Changes to a minibinder against a bacterial NifU N-terminal domain protein

The target, a NifU N-terminal domain-containing protein of the NIF iron-sulfur cluster assembly system: MSDDTNRHQVGSQELYRQNILDHNRHPRNKRRMEDASVTHRELNFSCGDDIELFVRTEGNRVADASFDGHGCAISQAAVSMLTEHVHGRGIDELENLTDEEMGQLLGVEVGPARRTCAMLGLEALRQALKKLREDI

The starting minibinder, 63 residues long: SPAEEEDREINRLLWEIIQLHDEAAELGVQRELNRGYRGVDVNDVDQLRRRVALQRRILAAAQ

The binder's first helix lies across a helical face of the target, running from Arg25, past Arg17, Ile20 and Leu21, over Ala73 and Ile74, to Ala113 and Arg114. Its second helix meets the target loop carrying Ser46 and Cys47. All structures and shifts in binding here are computed, not measured. Each design is compared with its parent, the best design up to that point.

Design 1 makes W15L and N43F. In the parent, Trp15 of the first helix rests against the target's Arg17, Ile20 and Leu21, and the loop residue Asn43 hydrogen-bonds to the target's Arg25. With these changes, the predicted complex is weaker, and the parent stays. The variant cannot be placed reliably on the target. Leucine offers less surface than tryptophan and phenylalanine's ring cannot reproduce the hydrogen bond, so either could be responsible.

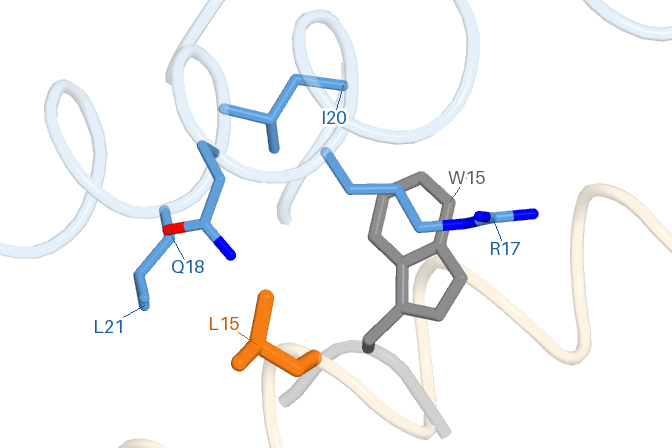
W15L near target Arg17, Ile20 and Leu21, with the old side chain gray, the new one orange and the target's residues blue. The close-ups each come from a single predicted structure, whose polar contacts are dashed; some don't hold up in repeat predictions, and the text doesn't count them.

Design 2 makes I18L and Q30E. Ile18, in the first helix, sits on the target's Ala73 and Ile74, while Gln30, in the second, touches its Ser46. As far as predicted binding goes, the pair is detrimental and is dropped. No dependable arrangement of the complex emerges. Moving a side-chain branch or adding a charge might spoil the fit, but the effects cannot be separated.

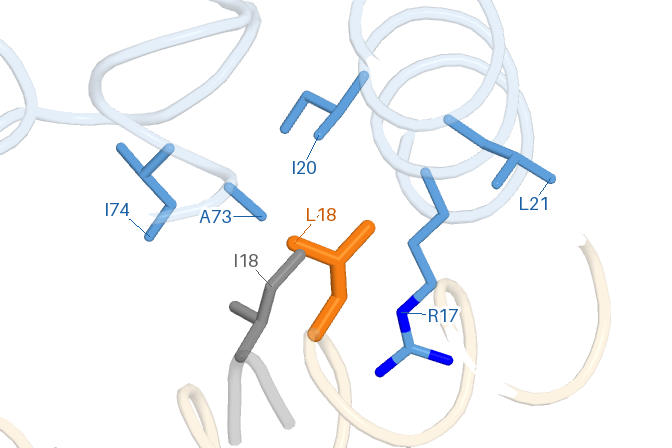
I18L with target Ile20, Leu21, Ala73 and Ile74.

Design 3 makes I10L and Q19L, both in the first helix. Ile10 lies against the target's Arg25, and Gln19 has no consistent target contact. These changes appear to leave modelled affinity much higher, and this becomes the parent. Leu10 keeps the Arg25 contact, and Leu19 grazes the target's Arg114. In the binder's loop, Arg38 now meets target His70, while Asn43 settles against Arg25 and hydrogen-bonds to its backbone. The binder may be better seated overall, though neither change can be credited alone.

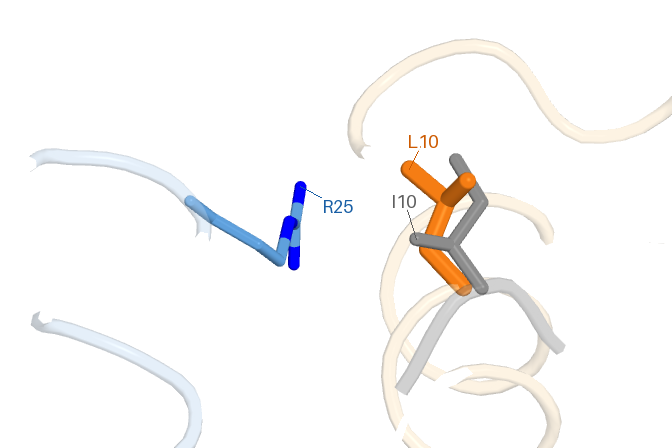
I10L beside target Arg25.

Design 4 makes N34D. Asn34, in the second helix, hydrogen-bonds to the backbone of the target's Cys47. Predicted affinity is severely compromised, so the parent stands. Asp34 still touches Cys47, but its hydrogen bond is to the backbone of target Gly48. Asparagine can both donate and accept hydrogen bonds, whereas aspartate only accepts, and this loop probably suits the neutral amide better than a charge.

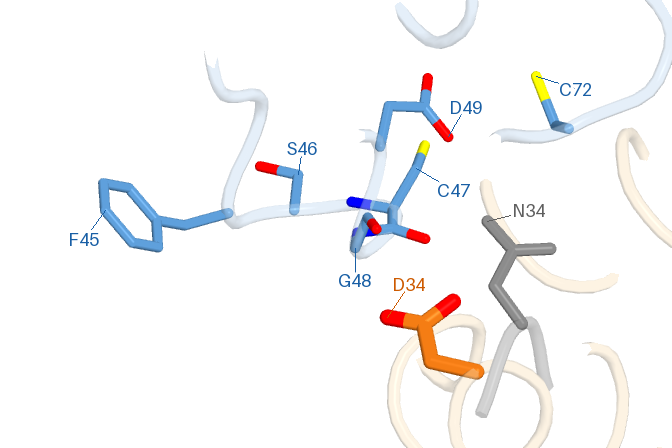
N34D beside target Ser46, Cys47 and Gly48.

Design 5 makes N11F and W15D. Asn11, in the first helix, contacts the target's Leu21 and hydrogen-bonds to its Arg25, and Trp15 covers its Arg17, Ile20 and Leu21. The modelled interaction suffers badly, and neither change is kept. The binder's position is uncertain. Losing the hydrogen bond could matter, as could putting a small, charged side chain on a largely hydrophobic patch.

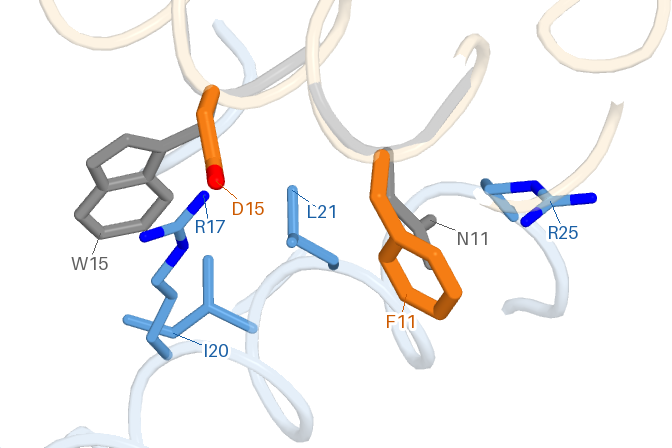
N11F and W15D, with the variant laid onto the parent's pose, near target Arg17, Ile20, Leu21 and Arg25.

Design 6 makes L10F and L19D. Leu10 leans on the target's Arg25, and Leu19 just reaches its Arg114. Binding drops sharply in the prediction, and the parent is retained. There is no trustworthy complex to inspect. The ring may be awkward beside Arg25, or aspartate, a poor helix former, may unsettle the first helix despite the nearby positive charge.

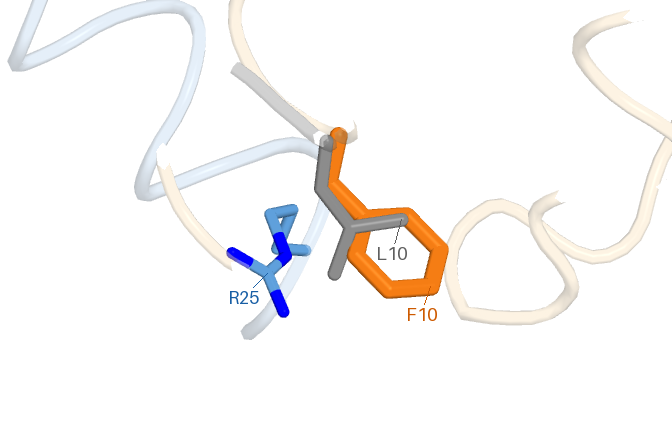
L10F next to target Arg25.

Design 7 makes L10I and D46E. Leu10 contacts the target's Arg25, while Asp46, in the binder's third helix, makes no lasting contact with the target. When both are introduced, the computed complex is tighter, and this is the new parent. The restored Ile10 still meets Arg25, Glu46 stays clear of the target, and the binder's Leu14 loses a contact with target Asn24. These contacts do not explain the gain, although glutamate generally suits helices better than aspartate. Evidently the advance in design 3 can be kept without leucine at position 10.

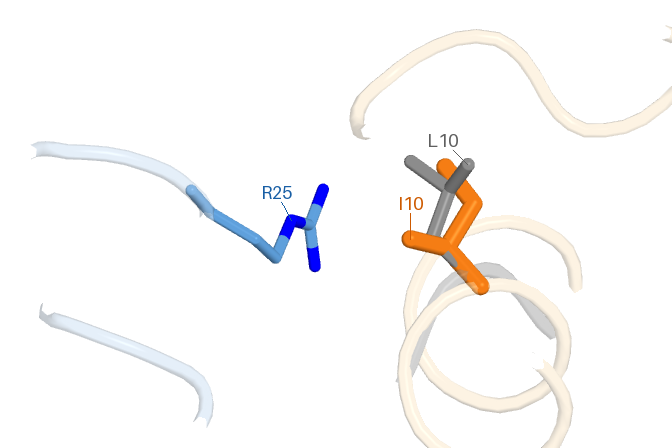
L10I alongside target Arg25.

Design 8 makes L14Y and A25V, both in the first helix. In this parent, Leu14 rests on the target's Arg25, and Ala25 on its Ala113. For predicted binding the combination is strongly detrimental, and it is discarded. No well-defined complex results. Both changes add bulk where the surfaces already meet, so crowding at either position is plausible.

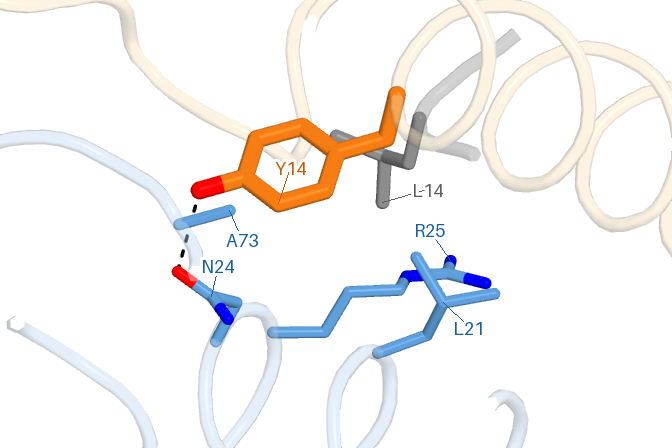
L14Y among target Leu21, Asn24, Arg25 and Ala73.

Design 9 makes R31Y. Arg31, in the second helix, hydrogen-bonds to the backbone of the target's Phe45, shares a backbone-to-backbone hydrogen bond with Ser46, and lies along Cys47. The change seems to leave predicted affinity about where it was, so the parent keeps Arg31. Tyr31 gives up the Phe45 bond but retains the Ser46 one and spreads over target Ser46, Cys47 and Gly48. The binder's Asn34 gains close contact with Cys47, while its His21 parts from target Cys72. The ring's broad contact probably makes up for what is lost.

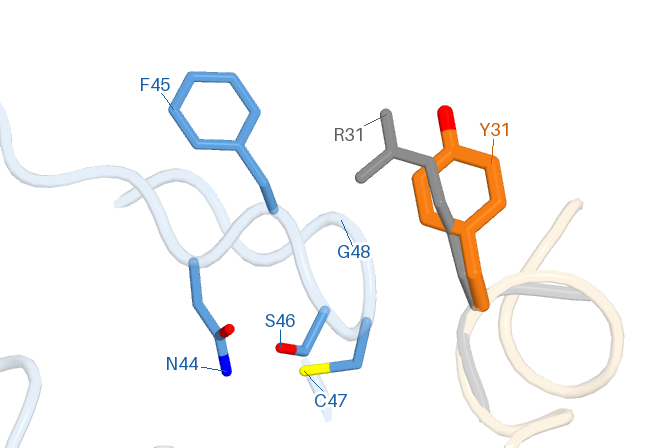
R31Y along target Phe45, Ser46, Cys47 and Gly48.

Design 10 makes I18K and Q30N. Ile18 rests on the target's Ala73 and Ile74, and Gln30 here touches both Ser46 and Cys47 of the target. Computed affinity is heavily compromised, and the parent remains. The binder has no convincing placement. A charge on the nonpolar patch is a likely liability, but the shorter reach of Asn30 may contribute too.

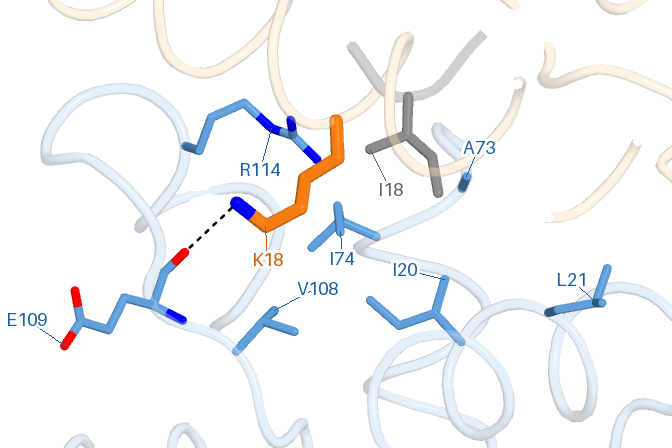
I18K near target Ala73, Ile74 and Arg114.

Design 11 makes I18V, removing a single carbon from the side chain that spans the target's Ala73 and Ile74. The predicted interaction suffers greatly, so Ile18 stays. Val18 reaches Ile74 but no longer Ala73. The binder's second helix also rearranges its contacts: Gln30 leaves target Cys47, Arg31 loses its hydrogen bonds to Phe45 and Ser46, and Asn34 picks up contacts from Ser46 to Gly48. Isoleucine's full length apparently helps set how the whole binder sits.

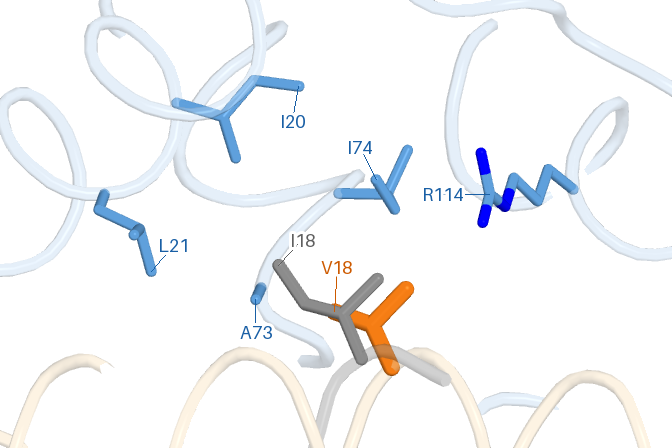
I18V with target Ala73 and Ile74.

Design 12 makes I18Y and R38T. Ile18 covers the target's Ala73 and Ile74, and Arg38, in the binder's loop, lies against target His70 and hydrogen-bonds to it. Modelled binding falls steeply, and the pair is set aside. The docking is too uncertain to interpret. Tyrosine may be too large for its place, or threonine too short to reach His70.

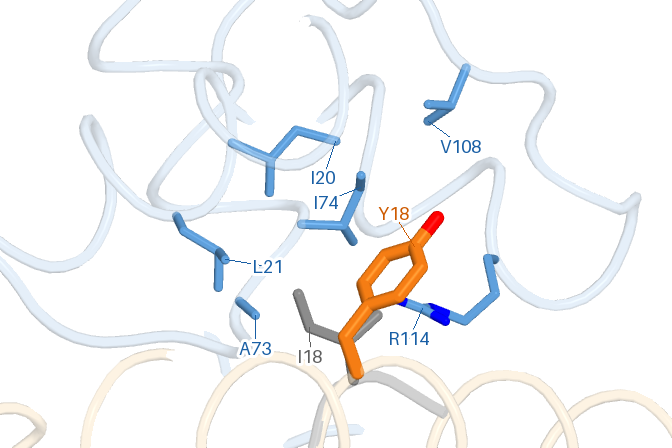
I18Y among target Ile20, Ala73, Ile74 and Arg114.

Design 13 makes R31A, at the residue that runs along the target's Phe45, Ser46 and Cys47. With this change, the predicted complex is far weaker, and the parent is unchanged. Ala31 only brushes Ser46 and Cys47, and the hydrogen bonds are gone. Since tyrosine is tolerated here, the requirement is probably a side chain large enough to cover the loop, rather than a positive charge.

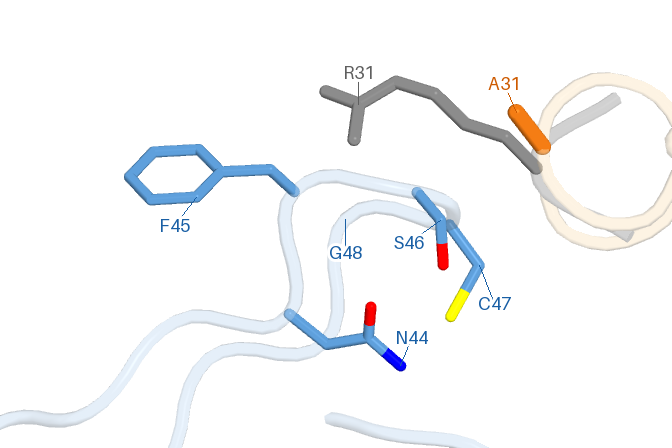
R31A beside target Phe45, Ser46 and Cys47.

Design 14 makes I10R, where Ile10 lies against the target's Arg25. In terms of computed binding the change is detrimental, and it is not carried forward. Arg10 maintains the contact, and the binder's Leu14 regains target Asn24, but two positive charges now sit close together. Their repulsion likely accounts for the loss.

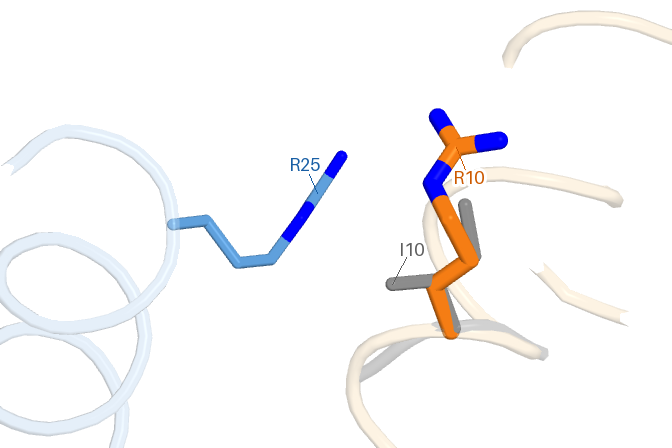
I10R beside target Arg25.

Design 15 makes G39E, at a glycine in the binder's loop with no regular target contact. It appears to leave predicted affinity higher, and this design becomes the parent. Glu39 makes no persistent contact either, so the interface offers no direct explanation. It might stiffen the loop carrying Arg38 and Asn43, or add favorable charge opposite an arginine-bearing target surface.

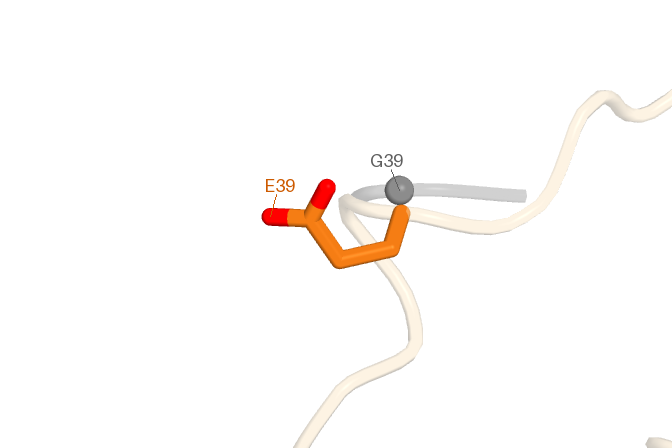
G39E, with no target residue close enough to be drawn.

Design 16 makes I18D, at the isoleucine seated on the target's Ala73 and Ile74. Predicted affinity is badly compromised, and the parent stands. Asp18 only skims target Ala73, Ile74 and Arg114. The binder also loses the contacts of Asn11 with target Leu21 and Trp15 with target Ile20, and the hydrogen bond from Asn43 to the Arg25 backbone. A short, charged side chain presumably cannot fill this nonpolar site, and the surrounding interface loosens.

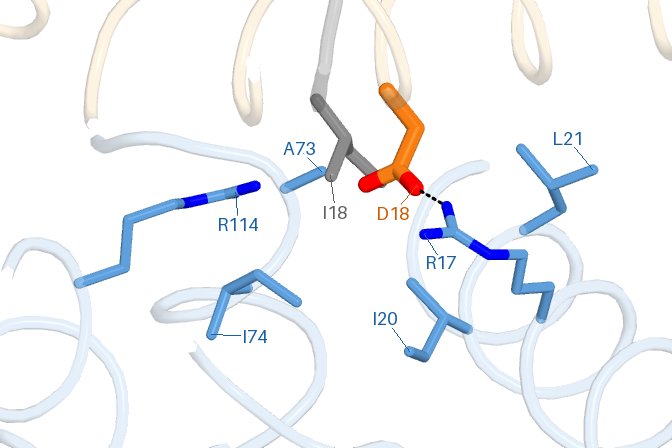
I18D near target Ala73, Ile74 and Arg114.

The best design overall is design 15, which differs from the start by Q19L, G39E and D46E. Its interface is modelled with confidence, and it is predicted to bind far better than the starting binder.

Its sequence: SPAEEEDREINRLLWEIILLHDEAAELGVQRELNRGYREVDVNDVEQLRRRVALQRRILAAAQ

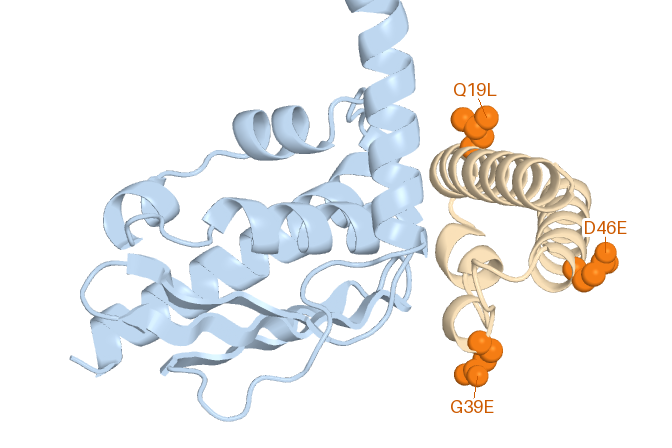
The whole final complex, with the target pale blue, the binder pale orange and the side chains that differ from the start as orange spheres.

For this target, the predictions favor a first helix with isoleucine at position 18 on the target's Ala73 and Ile74, and Trp15 over its Arg17, Ile20 and Leu21. The target's Arg25 is surrounded by the binder's acidic Asp7, aliphatic Ile10 and Leu14, and hydrogen-bonding Asn11 and Asn43. Further along, the binder's Asp22 forms a salt bridge with Arg114, and its small Ala25 fits against Ala113. At the target's Phe45 to Gly48 loop, the predictions favor a large side chain at binder position 31, arginine or tyrosine, and neutral Asn34, with Gln30 alongside and Arg38 reaching target His70. The evidence is firmest for binder positions 10, 18, 31 and 34, since the other contacts named here are changed only in pairs or not at all.

The changes to avoid, by these predictions, are shortening or charging position 18, trimming 31 to alanine, putting aspartate at 34, and placing a positive charge at 10 beside the target's Arg25. The retained changes, Leu19, Glu39 and Glu46, all lie at the rim of the interface or away from it, and only Glu39 is tested alone. The predictions thus favor preserving the central contacts and seeking gains around them.